# Fitting a nanobody to the backbone of a cupin

How does a binder grip a surface that offers few side chains to hold? The site on this bacterial cupin type-1 domain-containing protein is rich in glycine and proline, so much of what it presents is backbone. A few hydrophobic side chains and some arginines lie around it. Any binder has to cover these shallow surfaces while satisfying the polar groups it hides from water.

The target sequence is: MQRIHIDDAEGTLFPAGRRTRVLVGKDSPLQAKGFVMGRVRIFPGGSIPPHEHFNEEIYHILSGSGEMEAGNETETVRAGDTVYLDPNIPHTLRNTGGSDMEILFVYSPAGVVEHWQEELEGKR

The starting design is a 112-residue nanobody: EVQLVESGGGLVQAGGSLRLSCVASGITLRNNFVAWYRQPPGNERDWVATIYGESTYYADSVKGRFTVSRDNAKNTLYLQMNSLEPEDTATYYCWDFQYEIWGQGTLVTVSS

A model of the two together, with the target as the first chain:
Amino acid sequence: MQRIHIDDAEGTLFPAGRRTRVLVGKDSPLQAKGFVMGRVRIFPGGSIPPHEHFNEEIYHILSGSGEMEAGNETETVRAGDTVYLDPNIPHTLRNTGGSDMEILFVYSPAGVVEHWQEELEGKR
Amino acid sequence: EVQLVESGGGLVQAGGSLRLSCVASGITLRNNFVAWYRQPPGNERDWVATIYGESTYYADSVKGRFTVSRDNAKNTLYLQMNSLEPEDTATYYCWDFQYEIWGQGTLVTVSS
């Protein structure tokens, strides 16, 4: 059995006001063949900026509230919501609340999504 | 060394206006995710406003009354506060996300 606690995952600060922590995947002692799993903390006014990838994905909202955009749809999401994101659908999540937003994400297949590096380089 | 220094607080009558400044040194604020928070007496620190690039975001309690802006030439973040209410009494802090640092704060007191 391999284990990690989220307090031991430093994660990556992204310019748009979020910290992404991969718990199963790159830079974790936990590796899965078929998926990546992690947590995101989004500060008030922060976001996961618009992006798309061939991976199917879910976001599960652990706390806070925000606006979820996927394709042509926009929904307010709050703690307890789960959102399924089809492969290649453009999507973004913005924290529209007054407190930190916490989400759990899972995407499949496993691997590193390119939009993270593009954000760090200022290309998004 | 990286520092954020707030100024411009003071005593103001309800309905009045103040402009707060946050001067950054050791970092550039251009395009950074930067925010104002406030801590009312005896309470927790609350989010007030965020600026990132050209986008601005506000807590519901201040929307329409407060405006956050940035002067890149002076490396300074501003908070323009209009139509002040007694509930706006707090110590105001600026916060830089990338460096995860706070200023020391500037006190705003709104009297009735």
């Amino acid at each position: 059995m391999q284990r990690i606690h989220i307090d031991d995952a430093e994660g990556t600060l992204f310019p748009a006001g979020r910290r992404t922590r991969v718990l199963v995947g790159k830079d974790s002692p936990l590796q899965a063949k078929g998926f990546v799993m992690g947590r995101v903390r989004i500060f008030p006014g922060g976001s996961i900026p618009p992006h798309e990838h061939f991976n199917e994905e879910i976001y599960h909202i652990l706390s806070g509230s925000g606006e979820m955009e996927a394709g042509n749809e926009t929904e307010t999401v709050r703690a307890g919501d789960t959102v399924y994101l089809d492969p290649n659908i453009p999507h973004t999540l913005r924290n529209t609340g007054g407190s930190d937003m916490e989400i759990l994400f899972v995407y499949s297949p496993a691997g590193v999504v390119e939009h993270w590096q593009e954000e760090l380089e200022g290309k998004r | 060394e990286v520092q954020l220094v707030e100024s411009g607080g003071g005593l103001v009558q309800a309905g009045g206006s103040l402009r707060l400044s946050c001067v950054a040194s050791g970092i550039t604020l251009r395009n950074n995710f930067v925010a104002w928070y406030r801590q009312p007496p005896g309470n927790e620190r609350d989010w007030v406003a965020t600026i990132y690039g050209e986008s601005t975001y506000y807590a519901d309690s201040v929307k329409g009354r407060f405006t956050v802006s940035r002067d890149n030439a002076k490396n300074t973040l501003y908070l323009q506060m209009n139509s002040l209410e007694p509930e706006d009494t707090a110590t105001y802090y600026c916060w830089d996300f990338q460096y995860e640092i706070w200023g020391q704060g500037t006190l705003v007191t709104v009297s009735s």

Every structure and outcome described here comes from computational prediction, with nothing measured. Residues are numbered sequentially along each chain, without an antibody numbering scheme. Each variant is made from the working design, the best one so far, and is compared with it.

At the start, the nanobody's CDR1 loop lays Phe33 across two stretches of the target, around Ala16 and Phe43. CDR2 meets those stretches through Thr50, Tyr52 and Tyr57. CDR3 brings Trp95 and Phe97 to the target's Phe43, while its Glu100 forms a salt bridge with the target's Arg19.

## The aromatic residues of the three loops

The first variant combines Tyr52→Met in CDR2 with Phe97→His in CDR3, and by the model it is far less likely to bind. Tyr52 had rested on the target's Pro15 and Ala16, and Phe97 on its Leu13, Gly17, Arg18 and Phe43. The variant has no reliable predicted pose. Trading one ring for a flexible chain and another for a more polar ring could weaken both patches, but the two effects cannot be separated.

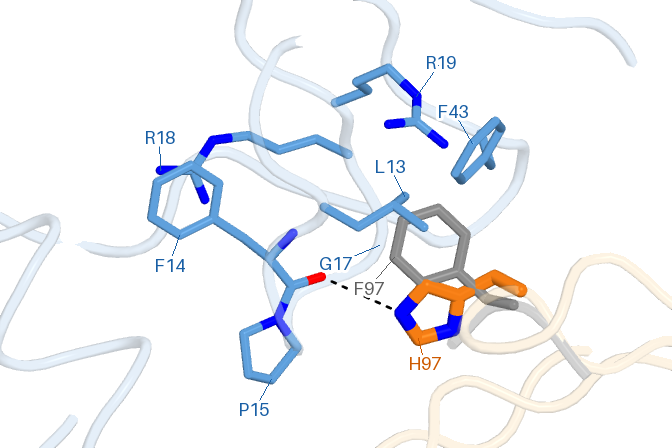
Phe97→His near the target's Leu13, Gly17, Arg18 and Phe43, with the old side chain in gray, the new one in orange and target residues in blue. Throughout, dashed lines are the polar contacts of just the one model drawn; the text goes by what most predictions agree on, which may be fewer bonds.

With Phe33→Met in CDR1 and Tyr57→Arg in CDR2, the model makes binding less likely. Met33 keeps the target's Gly17 and Phe43 and reaches Pro15, but lets go of Ala16, Gly45 and Gly46. Arg57 replaces packing against the target's Gly45 and Arg94 with hydrogen bonds to the backbone of Pro15 and Gly45. The whole nanobody shifts, and its Thr50 loses a hydrogen bond to the target's Pro44 backbone. The new bonds apparently do not repay what is lost.

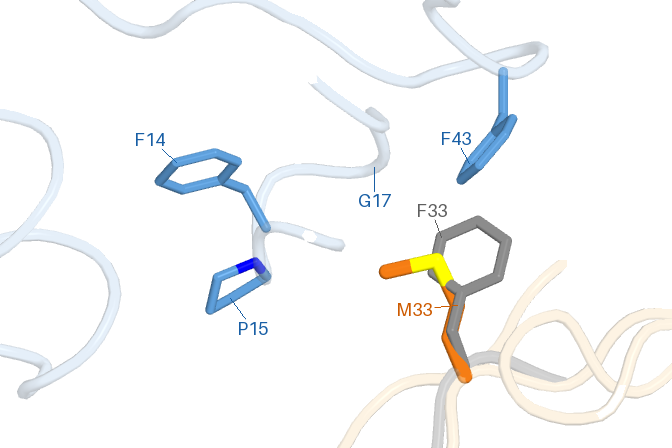
Phe33→Met beside the target's Pro15, Gly17 and Phe43, with the old binder laid onto the new pose.

Two neighbouring CDR1 edits, Asn32→Tyr and Phe33→Tyr, give a variant that is more likely to bind, by the model. Asn32 had no lasting contact, whereas Tyr32 lies against the target's Pro15. Tyr33 retains most of the phenylalanine's packing and hydrogen-bonds to the target's Pro44 backbone, presumably through its hydroxyl. Its own backbone also pairs with that of Pro15. In CDR3, Phe97 moves off the target's Gly17, Arg18 and Phe43 toward Phe14 and Pro15.

Tyrosine plausibly suits this site because it offers a flat face for proline and glycine along with a partner for a backbone carbonyl. Either edit could be responsible for the gain, and both enter the working design.

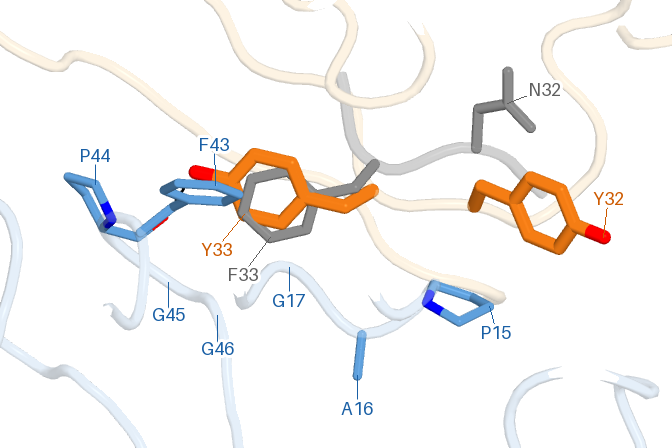
Phe33→Tyr and Asn32→Tyr among the target's Pro15, Ala16, Gly17, Phe43 and Pro44.

Pairing Tyr33→Ile with Tyr52→Arg leaves the nanobody much less likely to bind in the model, which cannot settle on a pose. Isoleucine has neither the reach nor the hydroxyl of Tyr33, and arginine puts a charge where a ring covered the target's Pro15 and Ala16. Either change could be costly.

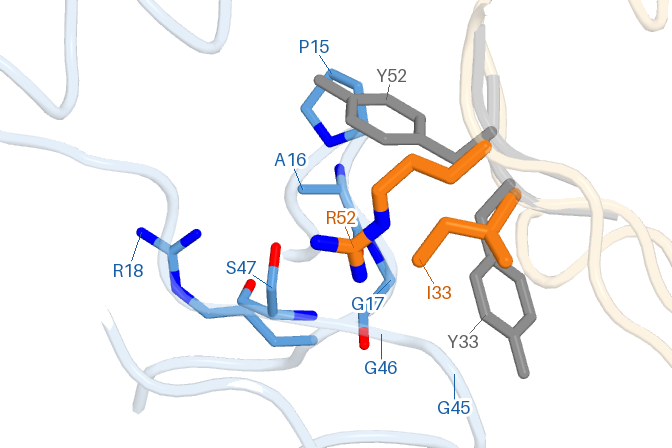
Tyr33→Ile and Tyr52→Arg near the target's Pro15, Ala16, Gly45 and Gly46, with the variant laid onto the earlier design's pose.

Next come Tyr57→Leu in CDR2 and Glu100→Lys in CDR3, and the predicted chance of binding falls sharply. Tyr57 had leaned on the target's Gly45 and Arg94, while Glu100 touched Leu13 and paired with Arg19. No dependable pose remains. Repulsion between the new lysine and the target's Arg19 is a natural suspect, although the lost ring may matter too.

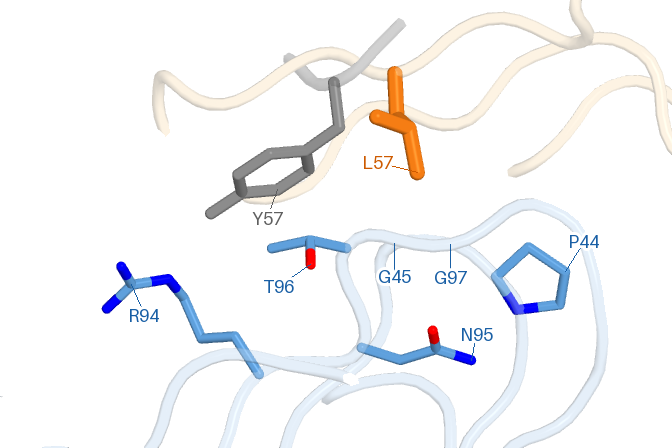
Tyr57→Leu near the target's Pro44, Gly45 and Arg94.

Tyr33→Gly together with Phe97→Thr is also far less likely to bind, by the model. Gly33 holds none of the tyrosine's contacts. Thr97 stays on the target's Leu13, exchanges Phe14 and Pro15 for Phe43, and makes a backbone hydrogen bond to Arg19. The pose shifts, pulling the binder's Tyr32 off the target's Pro15 and its Thr50 off Pro44 and Gly45. Removing two large rings probably leaves too little to hold the original arrangement.

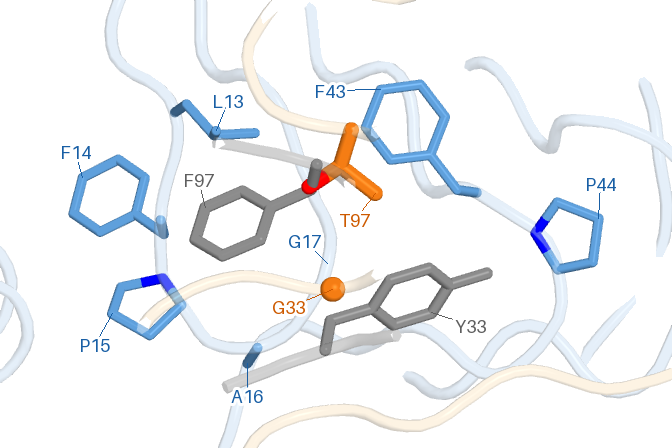
Tyr33→Gly and Phe97→Thr near the target's Leu13, Pro15, Gly17, Phe43 and Pro44.

## The target's Leu13, Pro15 and Phe43

A single edit, Phe97→Leu, makes the nanobody more likely to bind, according to the model. The phenylalanine had been lying against the target's Leu13, Phe14 and Pro15. Leucine keeps Leu13 and returns to Gly17 and Phe43, which this position touched at the start. A smaller, branched hydrophobic side chain seems to fit this space better than a rigid ring. Leu97 joins the working design.

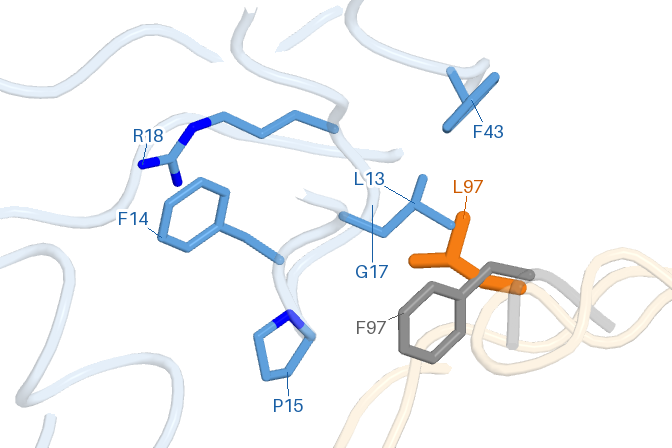
Phe97→Leu among the target's Leu13, Phe14, Pro15, Gly17 and Phe43.

Tyr32→Asp, on its own, makes predicted binding much less likely. In the working design, Tyr32 covers both Phe14 and Pro15 of the target, while aspartate touches only Pro15. The likely cost is twofold: a broad hydrophobic contact shrinks, and a charge that prefers water now sits against a nonpolar ring.

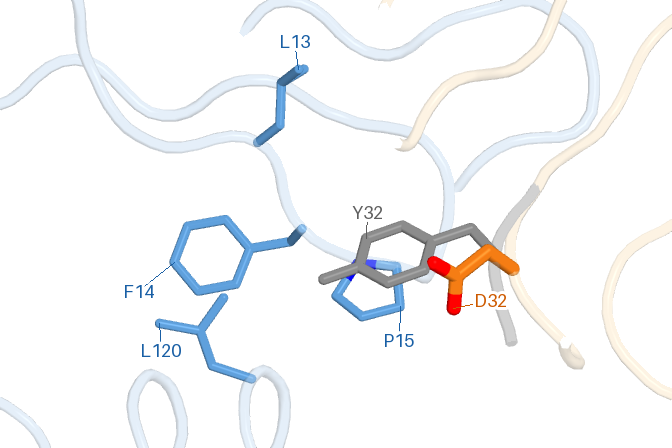
Tyr32→Asp beside the target's Phe14 and Pro15.

Tried alone, Tyr33→Ile is less likely to bind, by the model. Ile33 preserves the backbone pairing with the target's Pro15 and still touches Ala16 and Gly17. It loses the packing against Phe43, Pro44 and Gly46, along with the hydrogen bond to Pro44. The tyrosine side chain therefore appears to earn its place by spanning both stretches of the target, where isoleucine reaches only one.

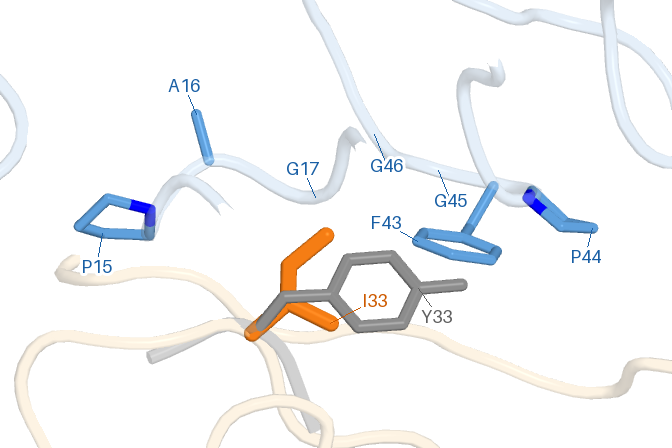
Tyr33→Ile between the target's Pro15 to Gly17 and Phe43 to Gly46 stretches.

When Tyr33→Val is combined with Thr50→Arg in CDR2, the model finds binding far less likely and offers no trustworthy pose. Thr50 had hydrogen-bonded to the target's Pro44 backbone and packed against Gly45. Both edits thus replace a hydrogen-bond partner of Pro44. Valine is probably too short to reach it, and arginine may be too bulky for the threonine's space.

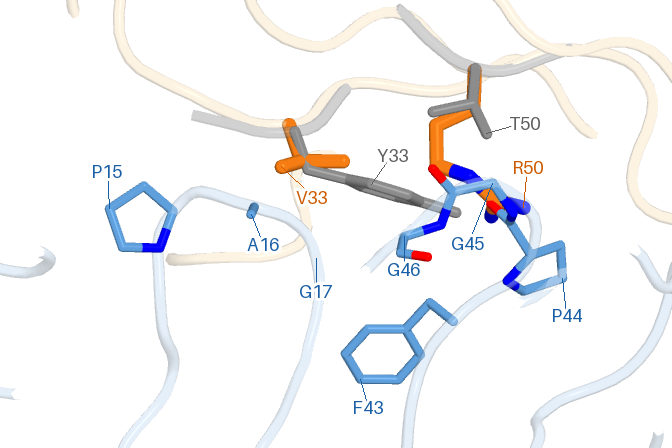
Tyr33→Val and Thr50→Arg near the target's Pro15, Phe43, Pro44 and Gly45, with the variant laid onto the earlier design's pose.

Back in CDR3, Leu97→His yields a variant that the model rates much less likely to bind. Histidine still touches the target's Leu13 and Phe43 and loses only Gly17, a small change for so large a drop. Burying polar ring nitrogens between hydrophobic side chains, with no hydrogen-bond partner, may be the real penalty. That could also have contributed when His97 appeared in the first variant.

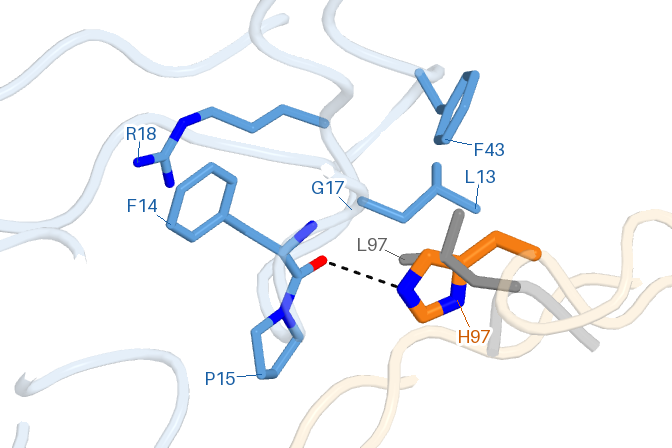
Leu97→His near the target's Leu13, Gly17 and Phe43.

## CDR2, CDR1 and the rim of the site

Gly53→Arg in CDR2 arrives with Leu97→Ile, and the resulting nanobody is more likely to bind, by the model. Gly53 made no consistent contact, but arginine is long enough to hydrogen-bond to the backbone of Arg124, the target's last residue. Ile97 touches the target's Leu13, Gly17 and Phe43 just as leucine did. The new hydrogen bond is the more visible explanation, though a subtly better fit of isoleucine is also possible. The working design takes both edits.

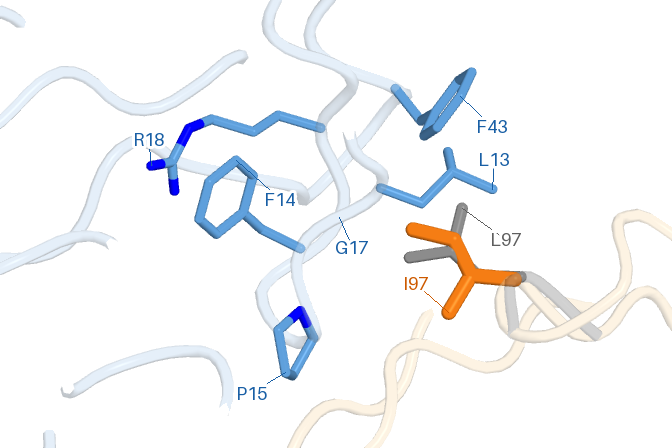
Leu97→Ile among the target's Leu13, Gly17 and Phe43.

A variant carrying Val34→Leu in CDR1 and Tyr52→Trp is about as likely to bind as the working design, the model says. Neither side chain at position 34 engages the target steadily. Trp52 keeps the packing on the target's Pro15 and Ala16, adds a hydrogen bond to the Pro15 backbone and extends to Pro49. A larger ring seems to be tolerated, but its extra contacts bring no clear gain, and neither edit is kept.

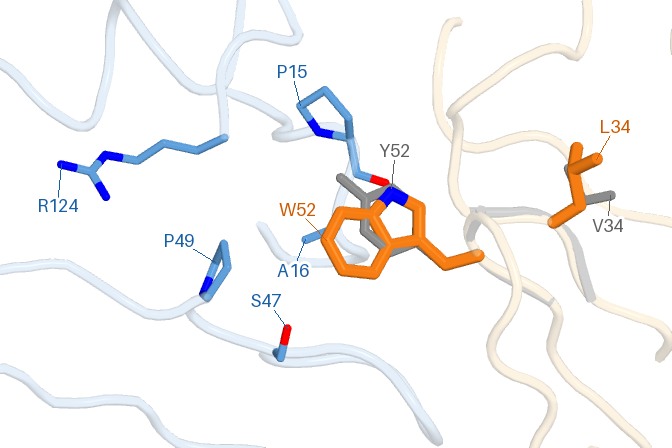
Tyr52→Trp and Val34→Leu, shown with the target's Pro15, Ala16 and Pro49.

With Tyr32→His and Tyr33→Ile, the modelled likelihood of binding drops steeply, and no pose is predicted with confidence. The edits replace both the tyrosine on the target's Pro15 and the one that reaches Pro44. Ile33 alone was less damaging in an earlier working design, which suggests that the smaller, more polar ring at position 32 adds to the loss.

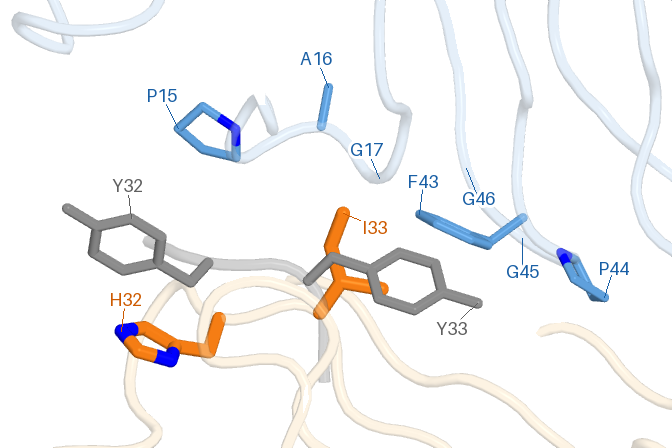
Tyr33→Ile and Tyr32→His near the target's Pro15, Ala16, Phe43 and Pro44.

Tyr52→Trp with Ile97→Leu leaves the predicted likelihood of binding essentially unchanged. Trp52 again adds a hydrogen bond to the target's Pro15 backbone, and Leu97 matches the contacts of isoleucine. Elsewhere, the binder's Tyr32 picks up the target's Phe14, and Arg53 bonds to the backbone of Gly122. Leucine and isoleucine look interchangeable here, which points toward Arg53 as the source of the earlier gain without isolating it. The working design stays as it is.

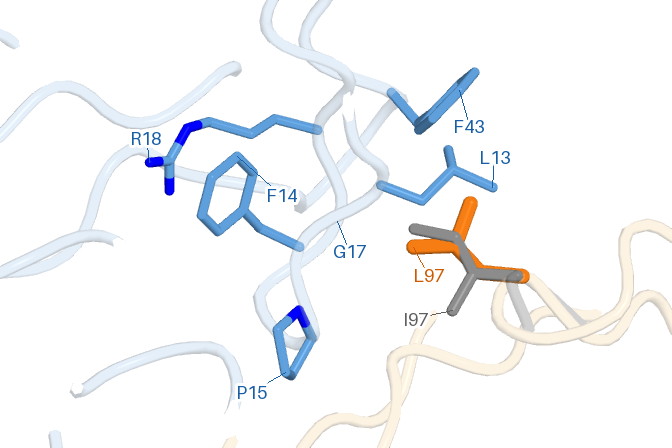
Ile97→Leu beside the target's Leu13, Gly17 and Phe43.

Asn31→Asp in CDR1 makes the nanobody neither noticeably more nor less likely to bind, by the model. Both side chains only graze the target's Pro15. The charge that was costly at position 32 seems harmless one residue away, probably because it can stay in water. The edit is not carried forward.

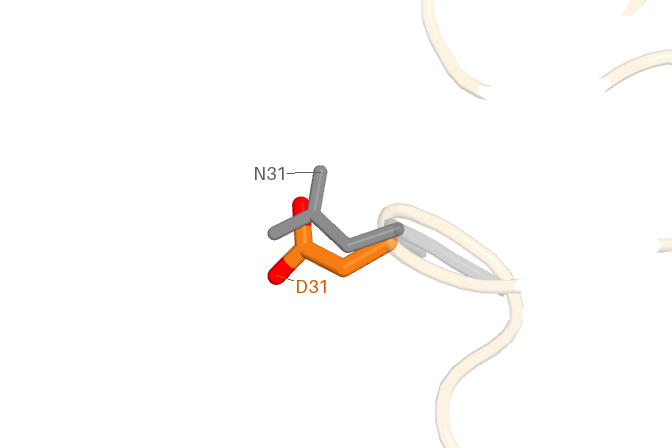
Asn31→Asp, with no target residue close enough to be drawn.

## What this target wants from a binder

The best design overall carries Asn32→Tyr, Phe33→Tyr, Gly53→Arg and Phe97→Ile. By the model it is far more likely to bind than the starting nanobody, and its interface is predicted with confidence.

Its sequence is: EVQLVESGGGLVQAGGSLRLSCVASGITLRNYYVAWYRQPPGNERDWVATIYRESTYYADSVKGRFTVSRDNAKNTLYLQMNSLEPEDTATYYCWDIQYEIWGQGTLVTVSS

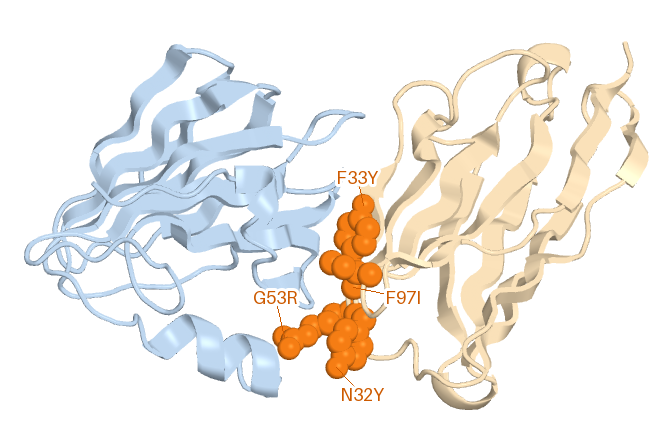
The final complex, with the target in pale blue, the binder in pale orange and the side chains that differ from the start as orange spheres.

The predictions favor two tyrosines in CDR1, one at position 32 to cover the target's Pro15 and one at 33 to stretch from there to the Pro44 backbone. At binder position 97 they favor a branched hydrophobic side chain, leucine or isoleucine, against the target's Leu13, Gly17 and Phe43. Binder position 52 accepts tyrosine or tryptophan over the target's Pro15 and Ala16, and arginine at 53 appears useful for reaching the backbone of the target's C-terminal end.

The binder's Thr50, Tyr57 and Glu100 are sensible to keep, although each was changed only alongside another edit. Its framework Trp47, on the target's Pro44 and Gly98, and its Trp95, on Phe43, complete the interface but were never varied.

The predictions argue against aspartate at binder position 32, shorter side chains at 33 and histidine at 97, and more tentatively against a positive charge facing the target's Arg19. Overall, they favor close nonpolar packing at the centre of the site, hydrogen bonds aimed at the target's exposed backbone, and charges left at the rim.